# Redesigning a minibinder for a parvulin-like PPIase, mutation by mutation

The target is a parvulin-like PPIase, an enzyme of the family that speeds the cis-trans isomerization of peptide bonds before proline. The sequence used here may be only one domain of it.

Target sequence: MADKIKASHILIATADGERSRSQLSAEDAEAKIKELKEELDNGADFGELAKANSDCPSGADGGDLGFFGPNDMVPSFGAAAFKLEKGEASDVVKTSFGFHLILRTG

The binder is a 66-residue minibinder.

Starting design: MSETERNAGRLAWKMIGSERALEEWTREWIRMNKGRPPTEAELRRMYAKFKIAWDEARAEAEAARR

Predicted structure:
Amino acid sequence: MADKIKASHILIATADGERSRSQLSAEDAEAKIKELKEELDNGADFGELAKANSDCPSGADGGDLGFFGPNDMVPSFGAAAFKLEKGEASDVVKTSFGFHLILRTG
Amino acid sequence: MSETERNAGRLAWKMIGSERALEEWTREWIRMNKGRPPTEAELRRMYAKFKIAWDEARAEAEAARR
Repeated sequence: MADKIKASHILIATADGERSRSQLSAEDAEAKIKELKEELDNGADFGELAKANSDCPSGADGGDLGFFGPNDMVPSFGAAAFKLEKGEASDVVKTSFGFHLILRTG
Repeated sequence: MSETERNAGRLAWKMIGSERALEEWTREWIRMNKGRPPTEAELRRMYAKFKIAWDEARAEAEAARR
């Protein structure tokens, strides 16, 4: 069975990669995403946080990634996203690209 | 290219948007889907497919931002 979910995300990218767009150290990026997680837990709108803070092109759309299957996505992000129930946001997720928050929307 | 591969390339653009990181995205994707690290030939072939889908996704988003 192909299972698909719909999710949005926020990325705070690190400067660690050779070609990173970000100037943040891993420590600073981690602190930032944790601040956003606290704001989210306190009722902030995920889409607005993404528009204001996310380092990815999807940030302009509230972080919307659309639907994807388990084989469409890189492992650490995919594993975290597929554990979520609709409406649930993840804890901080680390990938090779930085730190994420994920919201399952469908 | 398969629809799964096309969607993976689209997601690379939406999630990271840095072409310089696309190689690492491709390596991680192949590792997950094959259960082993890619050969250099596999990496180069898949990167090229992802780059096509990446460019399409970027162009679509730029057009839609009107």

The target site mixes greasy and polar surface. His9, Leu65, Phe68, Met73, Phe77 and Phe97 offer hydrophobic contacts, Asp16 and Asp72 bring negative charge, and Ser58, Asn71 and Ser96 offer hydrogen bonds. The binder meets it mostly with helices 1 and 2. Met15 on helix 1 packs against His9, Leu65, Met73 and Phe77, while Trp25 on helix 2 covers Val74 and Phe97.

Structures and outcomes alike are computed, not measured: each verdict reflects how a structure-prediction model rates that variant's interface. Each candidate is compared with the working design, the best so far.

## Glu24 to Arg, Met32 to Phe

The first candidate combines glutamate 24 to arginine with methionine 32 to phenylalanine, both on helix 2. The predicted effect is positive, and both mutations enter the working design. Glu24 only packs on the target's Phe97; Arg24 keeps that and adds a side-chain hydrogen bond to the backbone of Ser96. Phe32 stays on Pro75 but gives up Asn71. Binder Glu3 also gains a salt bridge with target Lys4. The extra polar contacts probably help, though the two mutations are not separated.

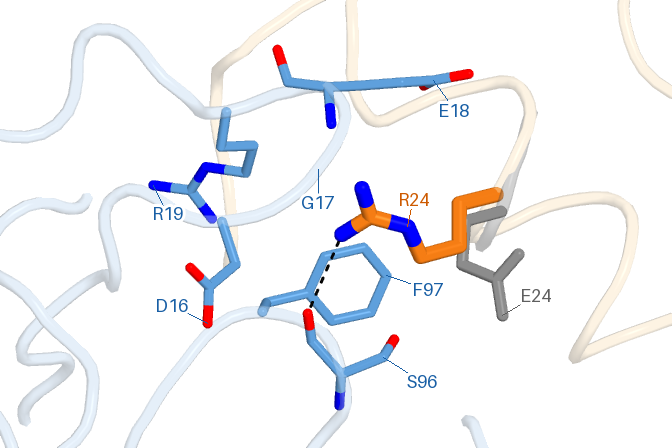
Close-up of glutamate 24 to arginine near target Ser96 and Phe97, with the old side chain in gray, the new one in orange and the target's residues in blue. These views use one predicted model apiece and draw its polar contacts as dashes; only those that persist from model to model count as bonds in the text.

## Arg10 to His, Ala21 to Tyr, Trp25 to Gln

With arginine 10 to histidine, alanine 21 to tyrosine and tryptophan 25 to glutamine, the modelled interface deteriorates badly, so the working design stands. On helix 1, Arg10's side chain hydrogen-bonds to the backbone of target Leu65 and Phe67; His10 makes no steady contact. On helix 2, Trp25 packs on Met73, Val74 and Phe97, but Gln25 keeps only Val74. Tyr21 still touches Phe97. A smaller, polar side chain likely covers this greasy patch less well.

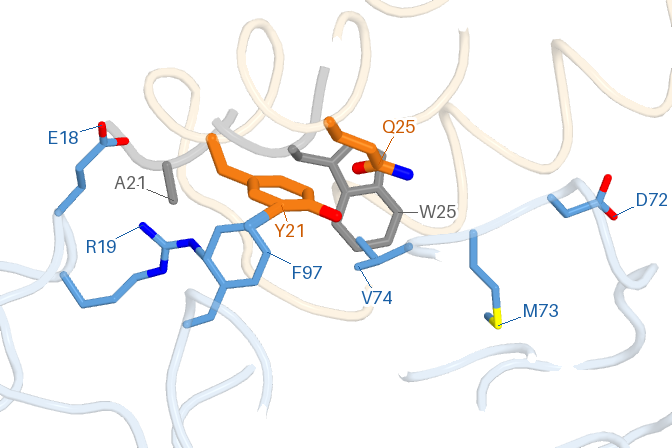
Close-up of alanine 21 to tyrosine and tryptophan 25 to glutamine, with target Met73, Val74 and Phe97 among the residues drawn.

## Arg20 to Trp, Arg24 to Leu, Glu28 to Asp

This candidate changes three helix 2 positions: arginine 20 to tryptophan, arginine 24 to leucine and glutamate 28 to aspartate. The predicted effect is negative, and none is kept. Leu24 packs on target Ser96 and Phe97 but, having no polar group, cannot replace arginine's hydrogen bond. Asp28 retains the bond to Ser96, and Trp20 trades Glu18 for Arg19. The lost bond at 24 may matter most, but that is unproven.

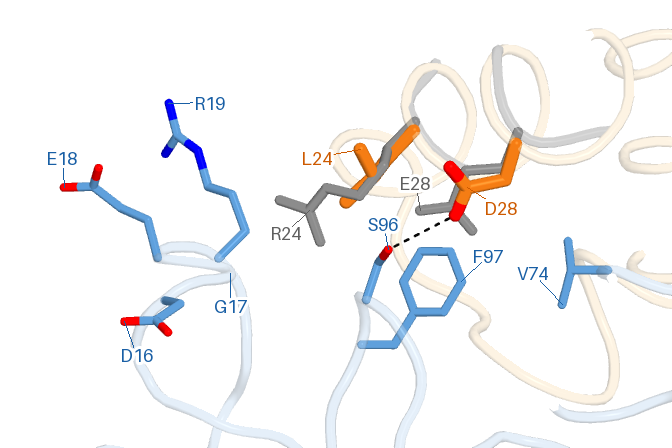
Close-up of arginine 24 to leucine and glutamate 28 to aspartate, with target Val74, Ser96 and Phe97 among the residues drawn.

## Lys14 to Gln, Ala21 to Lys, Pro37 to Glu

Next come lysine 14 to glutamine on helix 1, alanine 21 to lysine on helix 2 and proline 37 to glutamate in a loop. The modelled interface improves, and all three are carried forward. Gln14 keeps the backbone hydrogen bonding with target Ser58 and the packing on Leu65, but drops lysine's side-chain bond to the backbone of Asp64. Lys21 reaches Asp16 as well as Phe97, and Arg24 now forms a salt bridge with Asp16. Residue 37 has no steady contact either way. Added positive charge near Asp16 is a plausible reason for the gain.

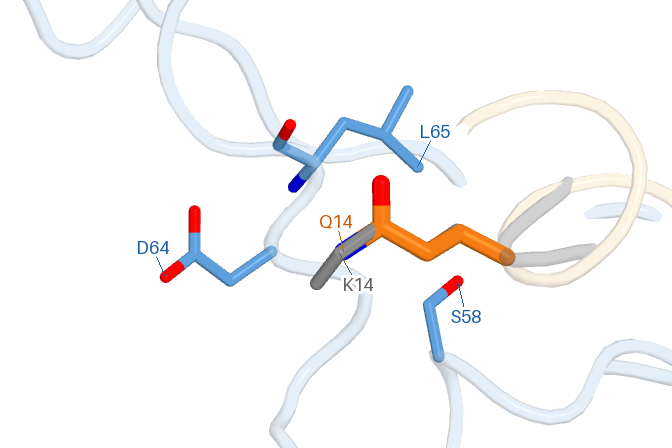
Close-up of lysine 14 to glutamine beside target Ser58, Asp64 and Leu65.

## Gly17 to Ser, Arg24 to Tyr, Asn33 to Tyr

Combining glycine 17 to serine, arginine 24 to tyrosine and asparagine 33 to tyrosine makes the modelled interface deteriorate sharply; the working design is unchanged. The model no longer places this candidate reliably, so its new contacts can't be read. What is at stake is Arg24's salt bridge with target Asp16 and Asn33's side-chain hydrogen bond to the backbone of Asn71. Gly17, in a loop, makes only slight contact with Pro57. Tyrosine lacks arginine's positive charge, which may contribute.

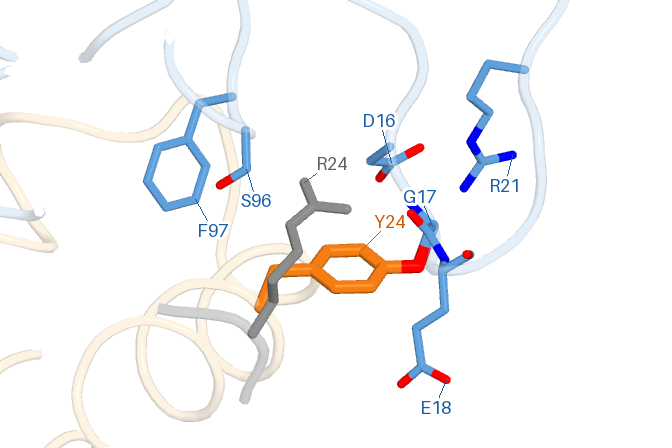
Close-up of arginine 24 to tyrosine, with target Asp16, Ser96 and Phe97 among the residues drawn.

## Trp13 to Phe, Lys21 to Gly

Tryptophan 13 to phenylalanine on helix 1 and lysine 21 to glycine on helix 2 have a negative predicted effect together, and neither is adopted. Phe13 still packs on target Pro57. Gly21, with no side chain to offer, leaves only faint contact with Glu18 and Phe97, and Arg24 loses its salt bridge with Asp16. The weaker contacts around position 21 are the likelier cause.

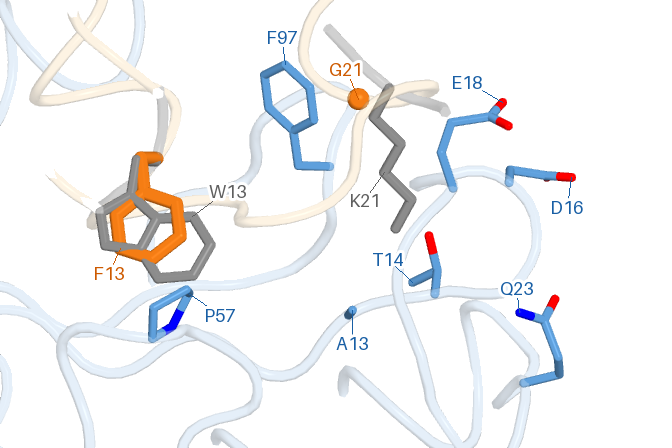
Close-up of tryptophan 13 to phenylalanine and lysine 21 to glycine, with target Asp16, Pro57 and Phe97 among the residues drawn.

## Met15 to Ile, Arg24 to Glu, Trp29 to Phe

Methionine 15 to isoleucine, arginine 24 to glutamate and tryptophan 29 to phenylalanine give a strongly negative predicted effect, so nothing changes in the working design. Ile15 keeps target His9, Leu65 and Phe77 but loses Met73. Glu24 still packs on Phe97 without the salt bridge to Asp16. Phe29 can't make tryptophan's side-chain hydrogen bond to the backbone of Asn71. Placing negative Glu24 near negative Asp16 is probably unfavorable, but all three positions lose something.

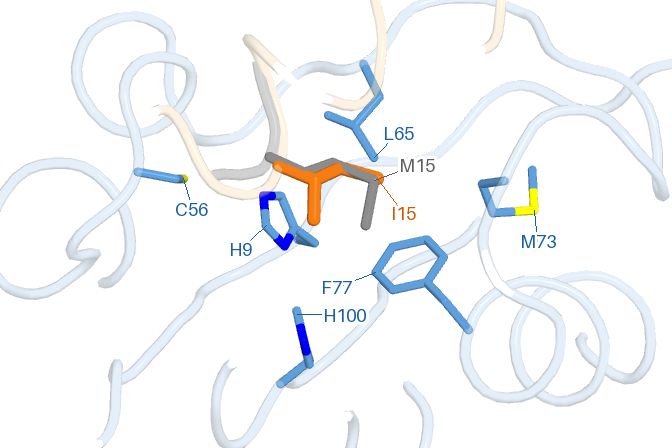
Close-up of methionine 15 to isoleucine, with target His9, Leu65, Met73 and Phe77 among the residues drawn.

## Asn7 to Lys, Gln14 to Met, Arg65 to Tyr

Take asparagine 7 to lysine, glutamine 14 to methionine and arginine 65 to tyrosine: the modelled interface deteriorates greatly, and the working design remains. In it, Asn7 hydrogen-bonds to target Asp72, Gln14 sits on Leu65, and Arg65 on helix 3 lies lightly against Ala60. The candidate has no dependable docked position, so the contacts don't explain which mutation does the damage.

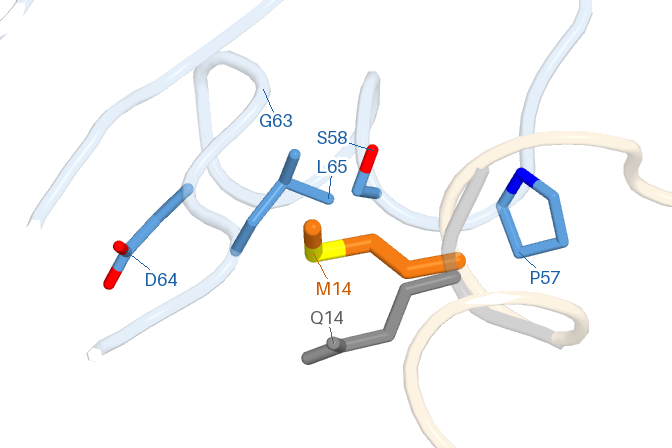
Close-up of glutamine 14 to methionine near target Ser58, Asp64 and Leu65, with the variant laid onto the earlier design's pose.

## Thr4 to Ser, Ala8 to Gly, Trp29 to Tyr

Threonine 4 to serine and alanine 8 to glycine, both on helix 1, join tryptophan 29 to tyrosine on helix 2. The predicted effect is positive, and all three enter the working design. Ser4 hydrogen-bonds to target Asp72, where Thr4 only packed. Tyr29 gives up the bond to the backbone of Asn71 and packs on Asp72 instead. Residue 8 makes slight contact with Asp72 before and after. The new polar contact from Ser4 may help, but its share is unknown.

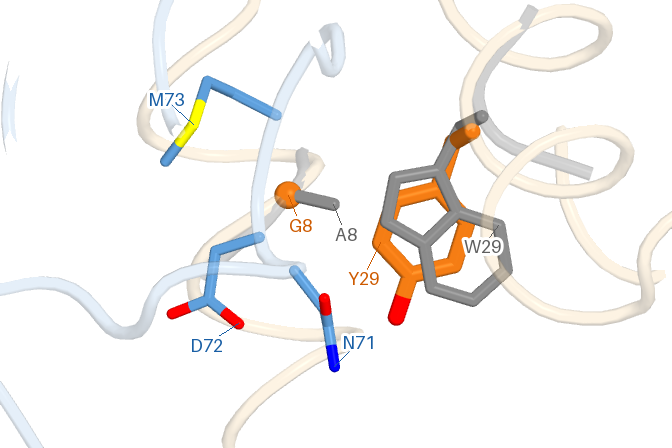
Close-up of alanine 8 to glycine and tryptophan 29 to tyrosine near target Asn71, Asp72 and Met73.

## Glu3 to Trp, Gln14 to Ser, Met15 to Val

Here helix 1 takes glutamate 3 to tryptophan, glutamine 14 to serine and methionine 15 to valine. The modelled interface deteriorates heavily, and the working design holds. Trp3 has no charge with which to keep Glu3's salt bridge to target Lys4, and Val15 is smaller than the methionine that fills the patch around Leu65 and Phe77. With no trustworthy pose, those remain possible reasons only.

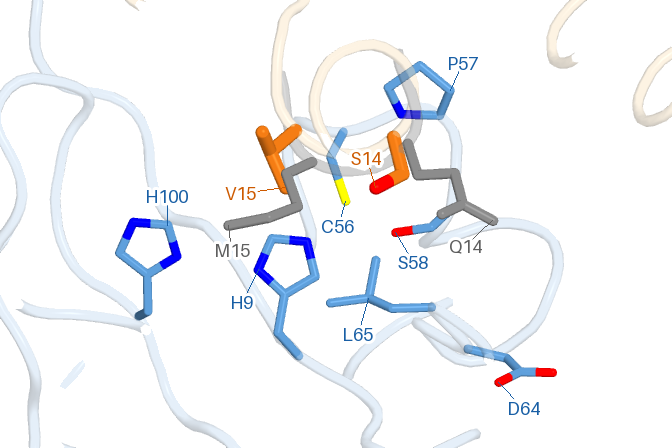
Close-up of glutamine 14 to serine and methionine 15 to valine, with target His9, Ser58 and Leu65 among the residues drawn and the variant laid onto the earlier design's pose.

## Arg10 to Lys, Asn33 to Ser

For arginine 10 to lysine with asparagine 33 to serine, the predicted effect is strongly negative, and both are dropped. Lys10 keeps the positive charge yet loses the side-chain hydrogen bonds to the backbone of target Leu65 and Phe67. Ser33 likewise loses the backbone of Asn71, perhaps because it is shorter. Charge alone does not appear to be enough at position 10.

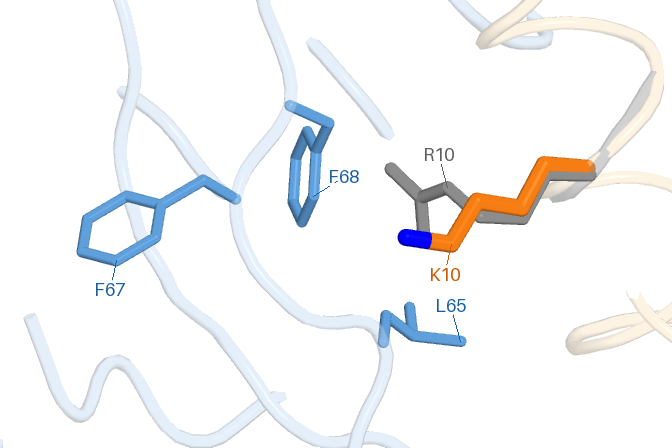
Close-up of arginine 10 to lysine beside target Leu65, Phe67 and Phe68.

## Asn7 to Leu, Met15 to Glu, Ile16 to Ala

Asparagine 7 to leucine, methionine 15 to glutamate and isoleucine 16 to alanine all fall on helix 1. The modelled interface deteriorates severely, leaving the working design as it was. Leu7 cannot make asparagine's side-chain hydrogen bond to target Asp72, Glu15 puts a charge in a greasy patch, and Ala16 offers less bulk to Phe97. The charge is a likely problem, though the binder's placement is too uncertain to confirm it.

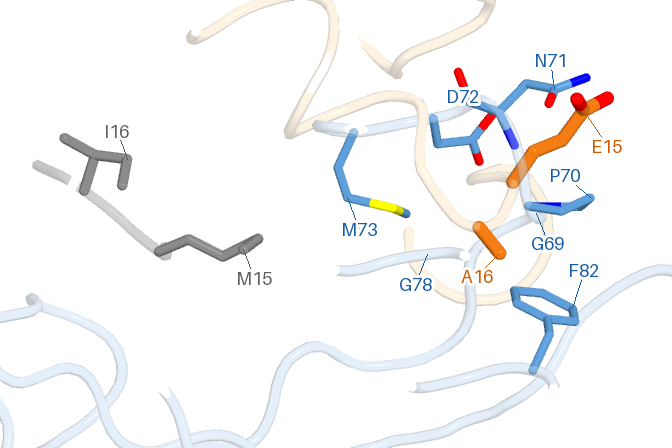
Close-up of methionine 15 to glutamate and isoleucine 16 to alanine, with target Asn71, Asp72 and Met73 among the residues drawn and the variant laid onto the earlier design's pose.

## Met15 to Leu, Phe32 to Ile, Asn33 to Gln

Even with modest swaps, methionine 15 to leucine, phenylalanine 32 to isoleucine and asparagine 33 to glutamine, the predicted effect is strongly negative. The working design stays. Phe32 packs on target Asn71 and Pro75, and Ile32 loses the aromatic ring; Gln33 is longer than the asparagine that bonds to the backbone of Asn71. No clear docked arrangement emerges, so the contacts can't assign blame.

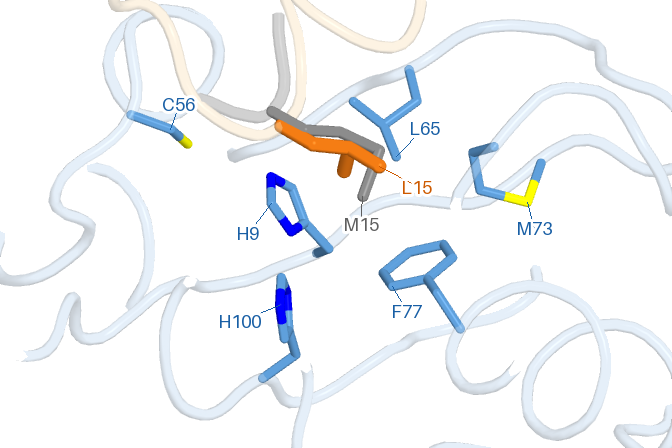
Close-up of methionine 15 to leucine, with target His9, Leu65, Met73 and Phe77 among the residues drawn and the variant laid onto the earlier design's pose.

## Gln14 to Lys, Arg24 to Gln, Glu28 to Pro

Glutamine 14 to lysine, arginine 24 to glutamine and glutamate 28 to proline make the modelled interface deteriorate by a wide margin, and none is kept. Lys14 holds the same contacts with target Ser58 and Leu65. Gln24 bonds to the backbone of Ser96 but loses the salt bridge with Asp16. Pro28 loses the hydrogen bond to Ser96, and proline generally disrupts helices, which makes it a strong suspect.

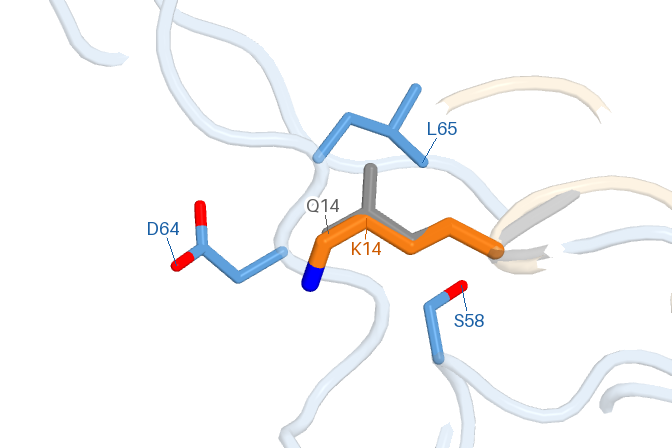
Close-up of glutamine 14 to lysine beside target Ser58, Asp64 and Leu65.

## Arg10 to Phe, Leu11 to Met, Arg24 to Gly

The mutations arginine 10 to phenylalanine, leucine 11 to methionine and arginine 24 to glycine have a strongly negative predicted effect together; the working design is retained. Phe10 and Gly24 both lack the polar, charged group of the arginines they replace, which plausibly costs the bonds to Leu65, Phe67 and Asp16 of the target. Leu11 packs on Leu65, Phe68, Asp72 and Met73, but what Met11 does is unclear, as the pose is unreliable.

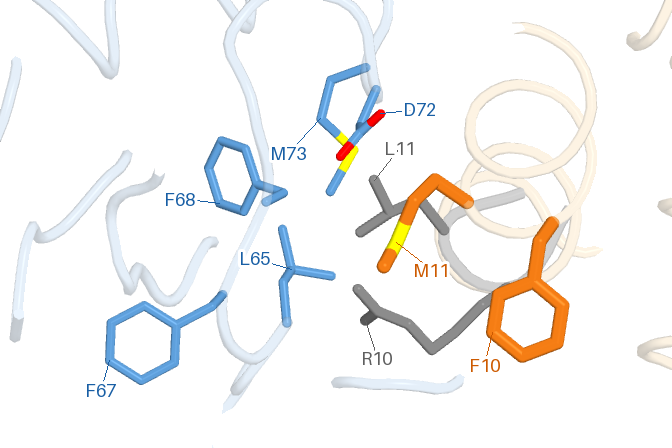
Close-up of arginine 10 to phenylalanine and leucine 11 to methionine beside target Leu65, Phe67, Phe68, Asp72 and Met73.

## Met15 to Val, Arg20 to Leu

Methionine 15 to valine returns, now with arginine 20 to leucine on helix 2. The modelled interface deteriorates greatly, and the working design is untouched. Arg20 forms a salt bridge with target Asp16, which uncharged Leu20 cannot. Val15 again offers less bulk than methionine. Either loss could matter, and the model finds no convincing placement to tell them apart.

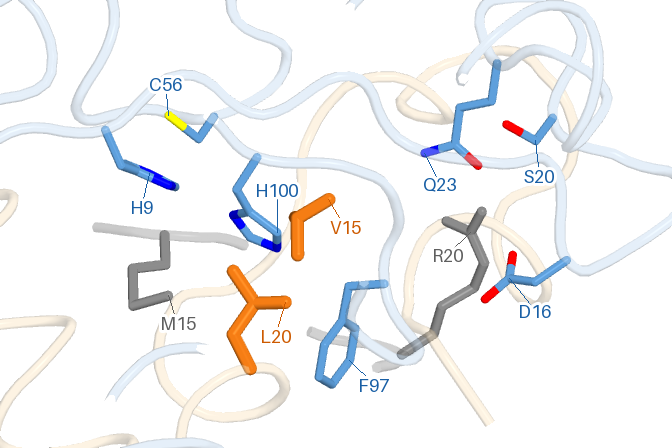
Close-up of methionine 15 to valine and arginine 20 to leucine, with target His9, Asp16 and Phe97 among the residues drawn and the variant laid onto the earlier design's pose.

## Met15 to Ile, Ile16 to Val, Lys21 to Ser

The last candidate pairs methionine 15 to isoleucine with isoleucine 16 to valine and lysine 21 to serine. Its predicted effect is strongly negative, and the working design stays put. Val16 and Ser21 both still pack on target Phe97, while Ile15 again loses Met73. That lost contact is the clearest change, though it may not account for the whole drop.

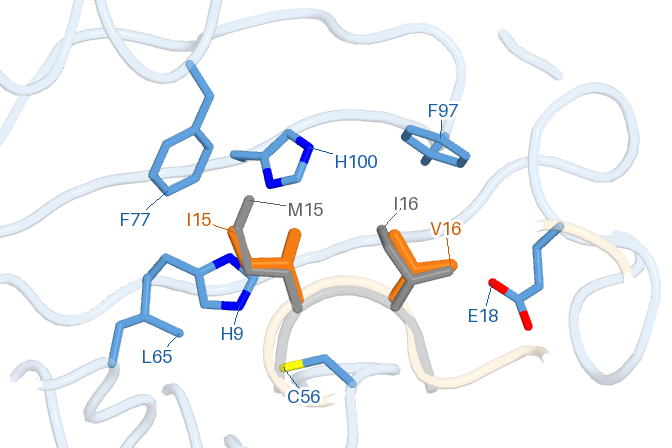
Close-up of methionine 15 to isoleucine and isoleucine 16 to valine, with target His9, Leu65, Phe77 and Phe97 among the residues drawn.

## The design that comes out ahead

The overall best is the candidate that brought in Ser4, Gly8 and Tyr29, on top of Arg24, Phe32, Gln14, Lys21 and Glu37. Its predicted interface is far better than the starting design's.

Final design: MSESERNGGRLAWQMIGSERKLERWTREYIRFNKGREPTEAELRRMYAKFKIAWDEARAEAEAARR

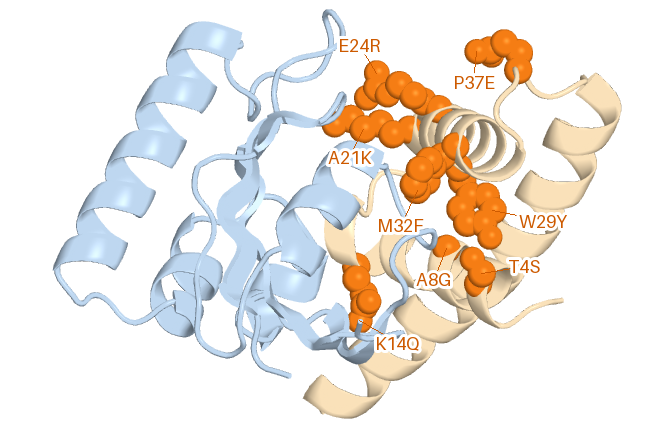
The whole final complex, with the target in pale blue, the binder in pale orange and the side chains that differ from the start as orange spheres.

## What this target wants from a binder

The predictions favor a greasy core on helix 1 centered on Met15, facing His9, Leu65, Met73 and Phe77 of the target. Isoleucine, valine, leucine and glutamate there all appear in much weaker candidates, though always with other mutations. Leu11 and Ile16 support this core, and Trp25 extends the greasy contact on helix 2.

Around it, they favor specific polar contacts. Arg10 looks hard to replace: histidine, lysine and phenylalanine all accompany large losses. Asn33 shows the same pattern with tyrosine, serine and glutamine. Near Asp16, positive side chains at 20, 21 and 24 suit the target's charge; at 24, every replacement for arginine tried comes with a weaker prediction. Near Asp72, small polar side chains at 4 and 7 fit well.

Position 14 is less clear, since glutamine arrives with an improvement yet lysine holds the same contacts in a losing combination. What to avoid is a charge in the Met15 patch, a negative side chain facing Asp16, or proline within helix 2. Because every candidate combines mutations, these are leanings to test one at a time, and whether the final design really binds is unknown.